# Tuning a helical minibinder against a STAS domain

The starting design is a 94-residue minibinder that lays two helices against a STAS domain-containing protein from Planctomycetaceae.

Target: MYSCNKQGAISIIEGTDALALDYLEEIGGLFDECLNSGQPKIVFSFKNTPLVDSAGLEWLLDALEKCLISGGNLKLAAPNPLCEDILRITGFLSRFEVYPDTLSAVGSYTR

Starting design: SEEEEIEELEEYIERLQEILKLYKESKEKLKEAIKEAKEEIKELEEEEDDDEDEEEEEKKKKRLAKLELSAHLETDWIKQVEEEIEELEEELKQ

Folding the sequences together gives this model.
């Protein structure tokens, strides 16, 4: 299950299910709502996300591109060791700003 | 210490093996999703009401393209993980 919370102009997407094929429709719906609110400043928090599959990774790339086109960004937060290894091996650490916790990622937008 | 480094390496290999297992399972899910998406497009192409279906058909083709890209990337990532495990296991043999 996923939800989107707002902190000022910043949208935080997080959930307890995997960032994976079966959940992408739900996550995409929440993300699309965030895109419609102007310059998107979005954080995807892995705090309680147990894993990410290849469909989830592709979704992240597509979502980042959409944010950048709109003048915003998509930042990642709080990956567990398995998810961090996945992000490292696939080269995602060089493509995204990744923060150790959600608060740090949110703070990065207000500087 | 050398013992801590070996233990960390072994733990990393275990995580890589878990990733490999997950991605092979995900590959099967992607195959089914691609098959399903292709059938949905085929059904729309056979519908009599082509004008209204054209926008819906384009959406489904975009989804199919994303699924196929995911499958391609996953194949590449599976190879990368397999190669890294092999290299790390060679290092442990020294």
């Amino acid at each position: 299950m996923y939800s989107c919370n707002k902190q000022g102009a910043i949208s935080i997407i997080e959930g307890t299910d995997a960032l994976a094929l079966d959940y992408l429709e739900e996550i995409g719906g929440l993300f699309d709502e965030c895109l419609n609110s102007g310059q998107p400043k979005i954080v995807f928090s892995f705090k309680n996300t147990p894993l990410v599959d290849s469909a989830g990774l592709e979704w992240l790339l597509d979502a980042l591109e959409k944010c950048l086109i709109s003048g915003g960004n998509l930042k990642l937060a709080a990956p567990n060791p398995l998810c961090e290894d996945i992000l490292r091996i696939t080269g995602f650490l060089s493509r995204f700003e990744v923060y150790p916790d959600t608060l740090s990622a949110v703070g990065s937008y207000t500087r | 210490s050398e013992e801590e480094e070996i233990e960390e390496l072994e733990e990393y290999i275990e995580r890589l093996q878990e990733i490999l297992k997950l991605y092979k399972e995900s590959k099967e899910k992607l195959k089914e999703a691609i098959k399903e998406a292709k059938e949905e497009i085929k059904e729309l192409e056979e519908e009599e009401d082509d004008d209204e279906d054209e926008e819906e058909e384009e959406k489904k083709k975009k989804r199919l393209a994303k699924l196929e890209l995911s499958a391609h990337l996953e194949t590449d990532w599976i190879k990368q993980v397999e190669e890294e495990i092999e290299e790390l296991e060679e290092e442990l043999k020294q």

On the binder's first helix, Y12, R15, L16, E18 and I19 cover the target's L82, D85, I86 and I89. Farther along, binder L22 and Y23 meet the target's L51–D53 loop, and binder K29 forms a salt bridge with target D22.

On the second helix, K66, L69, S70 and E74 follow the target helix running from S54 to D62. Binder W77 and V81 lie over a largely nonpolar patch that includes target L57, I89, T90 and F92.

Every structure here is predicted, and every outcome is computed from those structures, not measured. Each design modifies the best one so far, the incumbent, and is compared with it.

## S70L

Q: Binder S70 rests against target A55. What happens with leucine there?

A: Computed binding goes down. The binder can no longer be placed reliably, so there are no new contacts to read. Leucine may be too bulky for the spot.

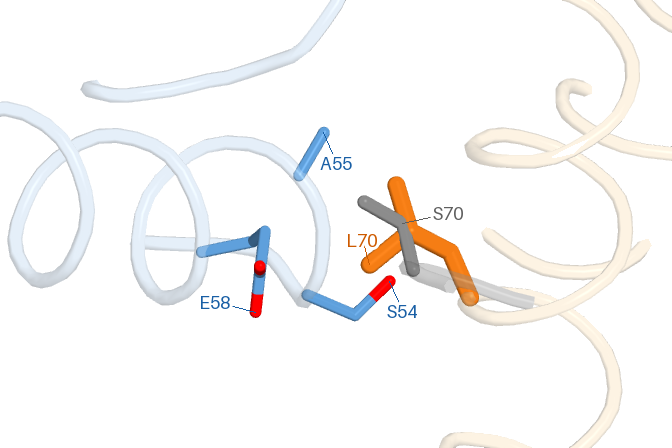
S70L near target S54, A55 and E58, with the old side chain gray, the new one orange and target residues blue. Dashes in these pictures mark polar contacts in a single prediction; the description keeps to bonds found in a majority of the models.

## L22K

Q: Binder L22 leans on target L51. How does lysine compare?

A: The design ranks about level, and the incumbent stays. Lysine still touches L51, probably using its hydrocarbon stem in place of leucine's.

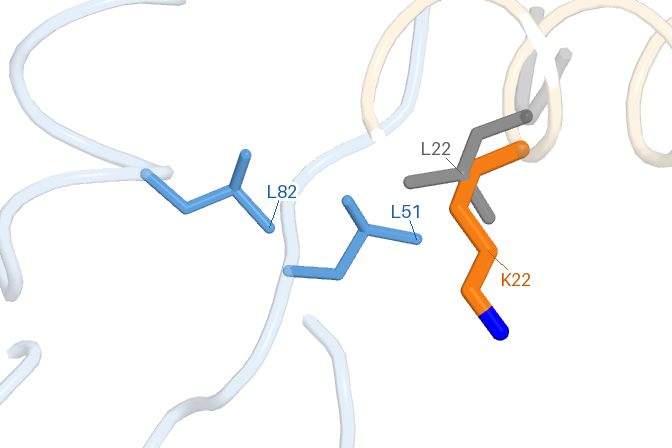
L22K beside target L51 and L82.

## Y23H

Q: Binder Y23 hydrogen-bonds to the backbone of target V52 and touches D53, S54 and I86. What does histidine do?

A: It makes a poorer predicted binder, with no dependable docking arrangement. A smaller, more polar ring may fill this site less well.

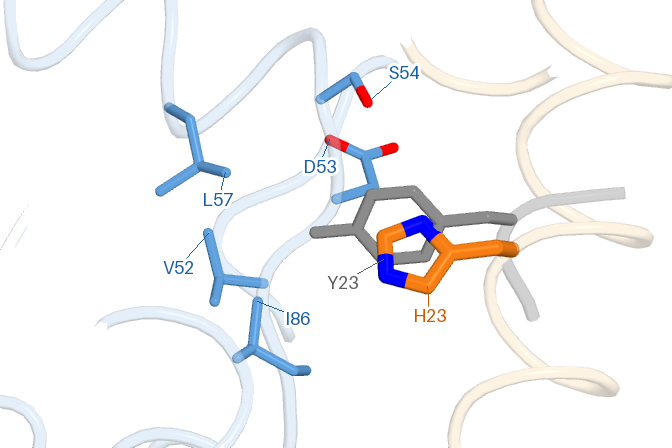
Y23H among target V52, D53, S54, L57 and I86.

## V81S

Q: Binder V81 sits against target I89. What if it becomes serine?

A: The change is computed to be unfavorable, and the binder's placement becomes uncertain. Serine likely gives up a useful hydrophobic contact.

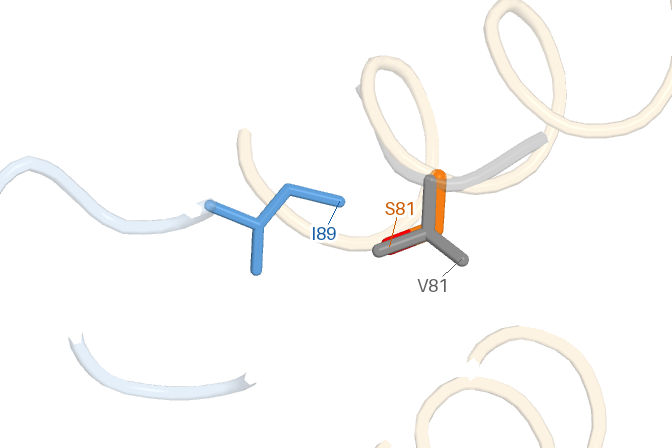
V81S next to target I89.

## S70A

Q: How does alanine fare in place of binder S70, against target A55?

A: It ranks lower, leaving the starting design as the incumbent. No trustworthy complex emerges. The serine hydroxyl may matter in this sequence, but its contacts do not show why.

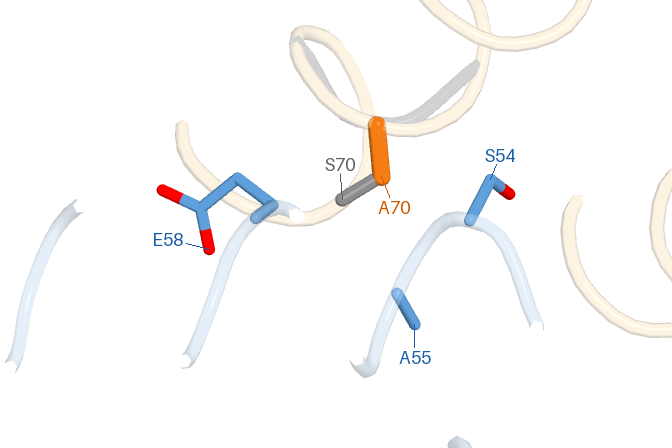
S70A near target S54, A55 and E58.

## Y23F

Q: Phenylalanine keeps the ring of binder Y23, which touches target D53, S54 and I86, but lacks the hydroxyl for its bond to the V52 backbone. What follows?

A: Computed binding goes up sharply, and Y23F is carried forward. The ring now settles against target I86 and T90. Taken with the histidine result, this suggests that the site prefers a fully nonpolar ring. A hydrogen bond does not always repay the cost of pulling a polar group out of water.

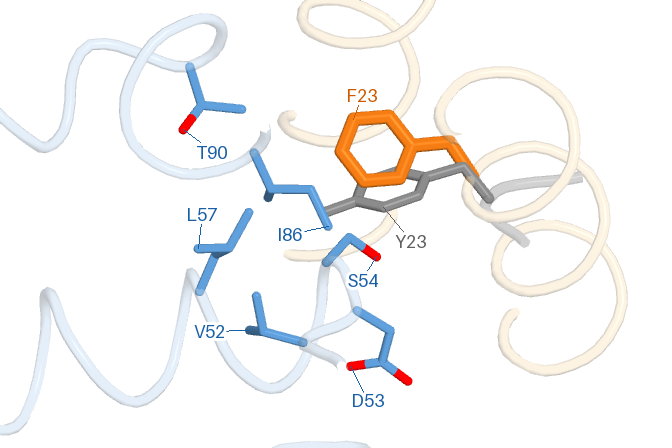
Y23F among target V52, D53, S54, L57, I86 and T90.

## K66H

Q: Binder K66 forms a salt bridge with target D62 and lies near the target's own K66. What does histidine bring?

A: A better predicted binder, which becomes the incumbent. H66 hydrogen-bonds to target E58 and touches both E58 and D62. Being mostly uncharged, it probably eases repulsion from the target lysine while still engaging the acids.

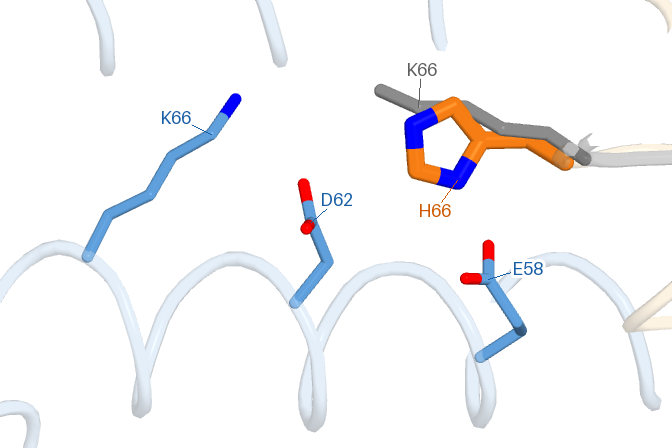
Binder K66H facing target E58, D62 and K66.

## Y12L, E18I and L73M

Q: In the incumbent, binder Y12 hydrogen-bonds to target R88, binder E18 has no consistent partner, and binder L73 touches target E58. What if they become leucine, isoleucine and methionine?

A: Computed binding holds about steady, and none is kept. L12 only grazes target D85 and R88, I18 meets target L82, and M73 reaches target L61 as well as E58. Binder E84 gains a salt bridge to R88. Gains and losses may cancel, but the individual effects cannot be separated.

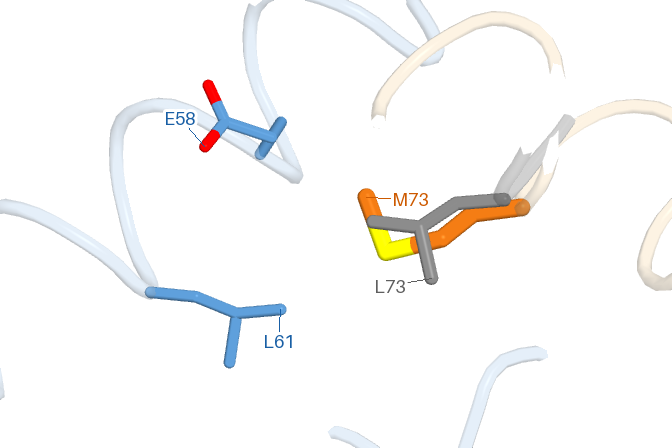
L73M beside target E58 and L61.

## E43D

Q: Binder E43, on the first helix, has no lasting contact with the target. What does shortening it to aspartate do?

A: The ranking is essentially unchanged, so the incumbent stands. Aspartate keeps the charge and likewise stays out of the interface.

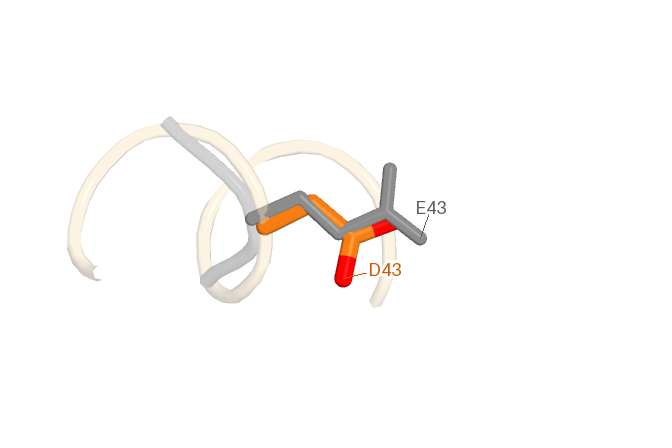
E43D, with no target residue close enough to draw.

## W77D

Q: Binder W77 spans target S54, L57, T90 and F92. How does aspartate fare?

A: Computed binding goes down. D77 hydrogen-bonds to S54 and touches T90 but leaves L57 and F92, while binder E74 loses its own bond to S54. A small charged group is probably poor cover for this hydrophobic patch.

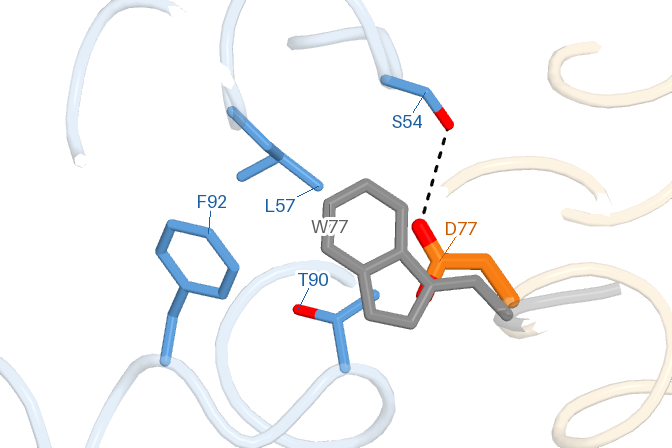
W77D over target S54, L57, T90 and F92.

## S70R

Q: Binder S70 now touches target A55 and E58. What happens with arginine?

A: The design ranks lower. R70 forms a salt bridge with E58 and a hydrogen bond with target S54, but the binder shifts: its F23 leaves target I86, and its K29 parts from target D22. Making room for arginine seems to cost more than the new bonds return.

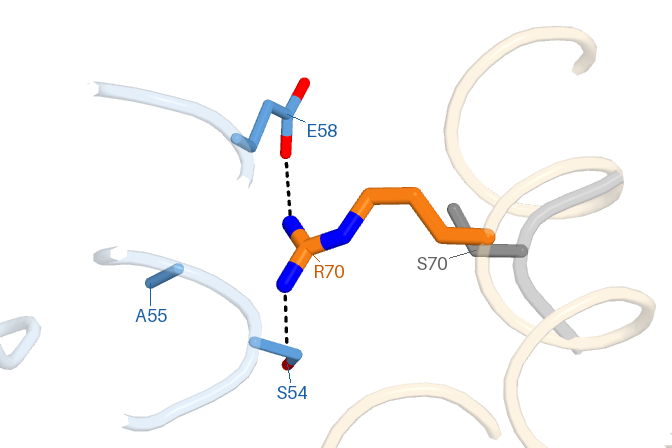
S70R near target S54, A55 and E58, with the old binder overlaid on the new placement.

## S70Y

Q: What about tyrosine for binder S70, against target A55 and E58?

A: This is a much poorer predicted binder. Y70 adds contacts with target L21 and S54, including a backbone hydrogen bond to S54. However, binder H66 loses its bond to E58, and binder F23 loses target T90. The large ring plausibly disturbs the surrounding fit.

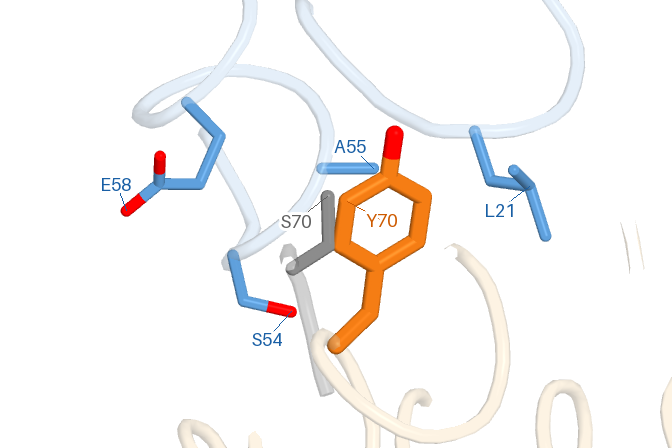
S70Y among target L21, S54, A55 and E58.

## L67F

Q: Binder L67 just brushes target L21. What does phenylalanine do there?

A: The change is computed to be about neutral and is not retained. F67 makes fuller contact with L21, but this seemingly peripheral spot may contribute little.

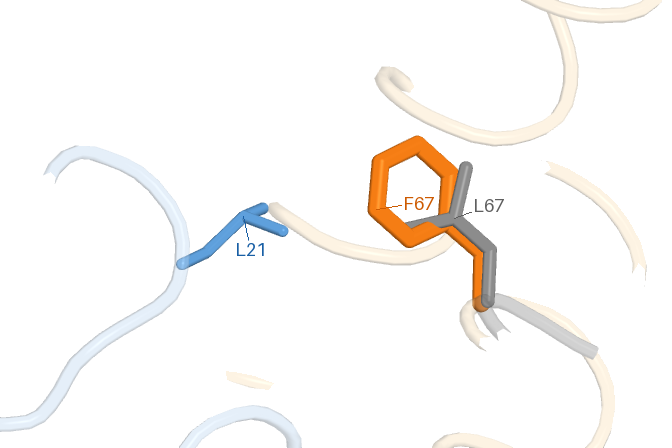
L67F next to target L21.

## S70N

Q: Asparagine is polar, like serine, and somewhat larger. How does it fare at binder S70, beside target A55 and E58?

A: Computed binding goes down steeply. N70 touches the same residues, while binder L69 loses E58 and binder S26 gains a hydrogen bond to target S54. Crowding is possible, though these contacts do not explain so large a drop.

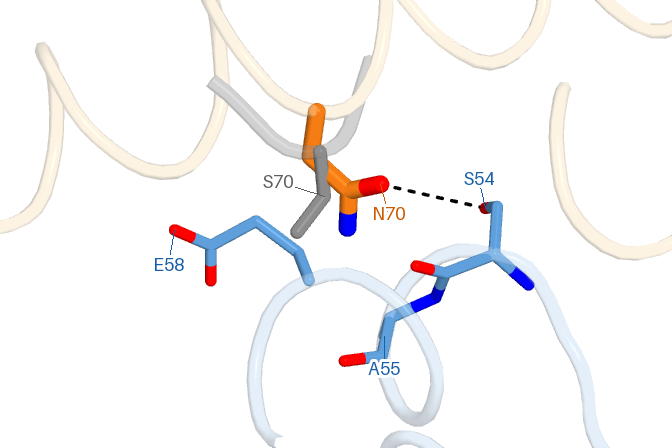
S70N near target S54, A55 and E58.

## Y12L, L22I and Q80L

Q: Binder Y12 bonds to target R88, binder L22 rests on target L51, and binder Q80 skims target I89. What if they become leucine, isoleucine and leucine?

A: The design ranks higher, and all three changes enter the incumbent. I22 touches target D53 as well as L51, whereas L12 and L80 make only glancing contact. Binder E84 pairs with R88, binder R15 no longer sits near that like charge, and binder E18 meets target L82, although binder F23 loses target I86.

The same rearrangement around R88 appears in the earlier, neutral Y12L design. That hints at a role for L22I or Q80L, but no design isolates either.

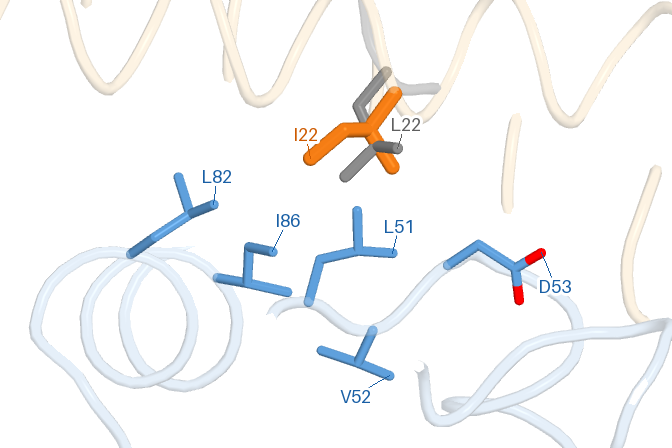
L22I among target L51, V52, D53, L82 and I86.

## S70A in the current incumbent

Q: Binder S70 now only grazes target S54, A55 and E58. What does alanine do in this setting?

A: Computed binding stays about the same, and serine remains. A70 rests against E58. The same change is unfavorable in the starting design, so the rest of the interface may now hold well enough to tolerate it.

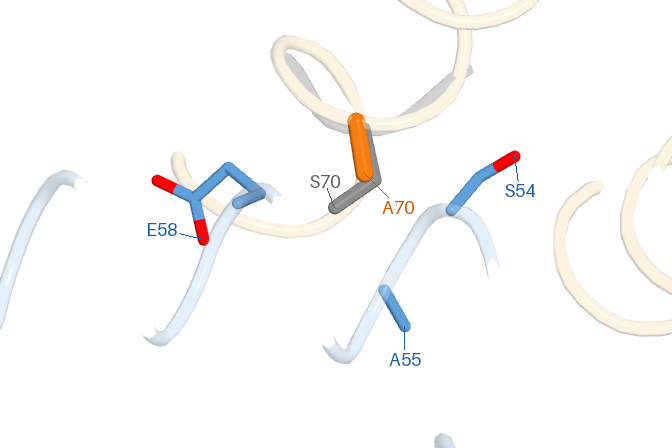
S70A beside target S54, A55 and E58.

## L16F, I22R and E74K

Q: Binder L16 touches target I89, binder I22 touches target L51 and D53, and binder E74 hydrogen-bonds to target S54. What comes of phenylalanine, arginine and lysine in their places?

A: The combination is computed to be strongly unfavorable. F16 adds target D85, R22 keeps L51 but loses D53, and K74 keeps the S54 bond while pairing with target E58. Elsewhere, binder E18, I19 and K29 lose their respective contacts with target L82, D85 and D22. Larger side chains may unseat the first helix, but no single change can be blamed.

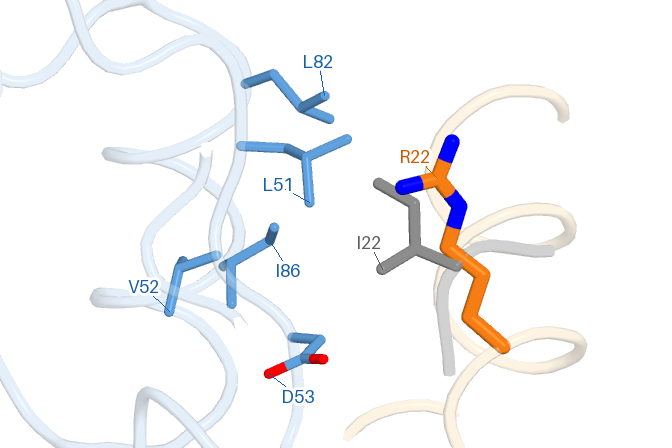
I22R among target L51, V52, D53, L82 and I86.

## A37T

Q: Binder A37, on the first helix, has no regular partner on the target. What does threonine do?

A: The design ranks about even and is not adopted. T37 also stays clear of the target, which probably explains the lack of effect.

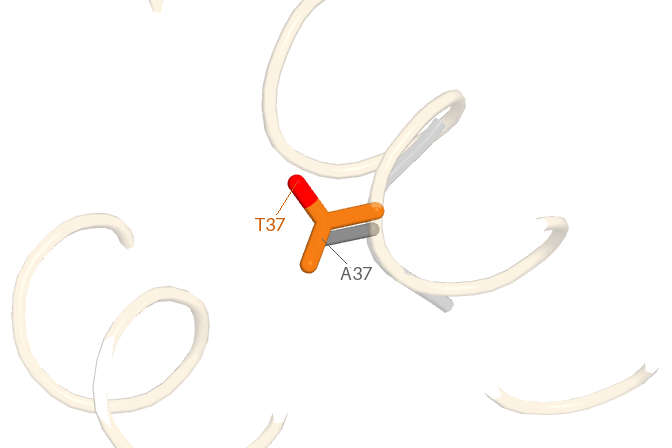
A37T, with no target residue near enough to show.

## The overall best: Y12L, L22I, Y23F, K66H and Q80L

Final design: SEEEEIEELEELIERLQEILKIFKESKEKLKEAIKEAKEEIKELEEEEDDDEDEEEEEKKKKRLAHLELSAHLETDWIKLVEEEIEELEEELKQ

With these five changes, it is a far better predicted binder than the starting design, and its interface is modelled with confidence.

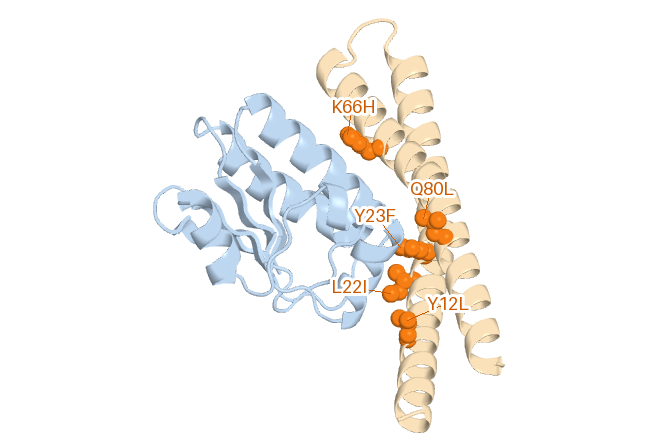
The whole final complex, with the target pale blue, the binder pale orange and side chains that differ from the start as orange spheres.

## What this target wants

The predictions favor a nonpolar core over target L57, I86, I89, T90 and F92. Binder F23, W77 and V81 carry it, and more polar replacements at each rank lower. Binder L16 and I19 extend that surface, though neither is tested alone. Position 22 appears to need a hydrocarbon stretch against target L51, supplied in the best design by isoleucine.

Around the core, the predictions favor histidine over lysine at binder position 66, where the target presents both acids and a lysine. The best design also pairs binder R15, K29 and E84 with target D85, D22 and R88, and bonds binder E74 to target S54, although the separate value of these links is untested.

Binder position 70 is best kept small: serine, or alanine in the improved background. Leucine, asparagine, arginine and tyrosine all lower computed binding there. The things to avoid, by these predictions, are polar groups in the core and larger side chains that gain local contacts at the expense of the wider fit.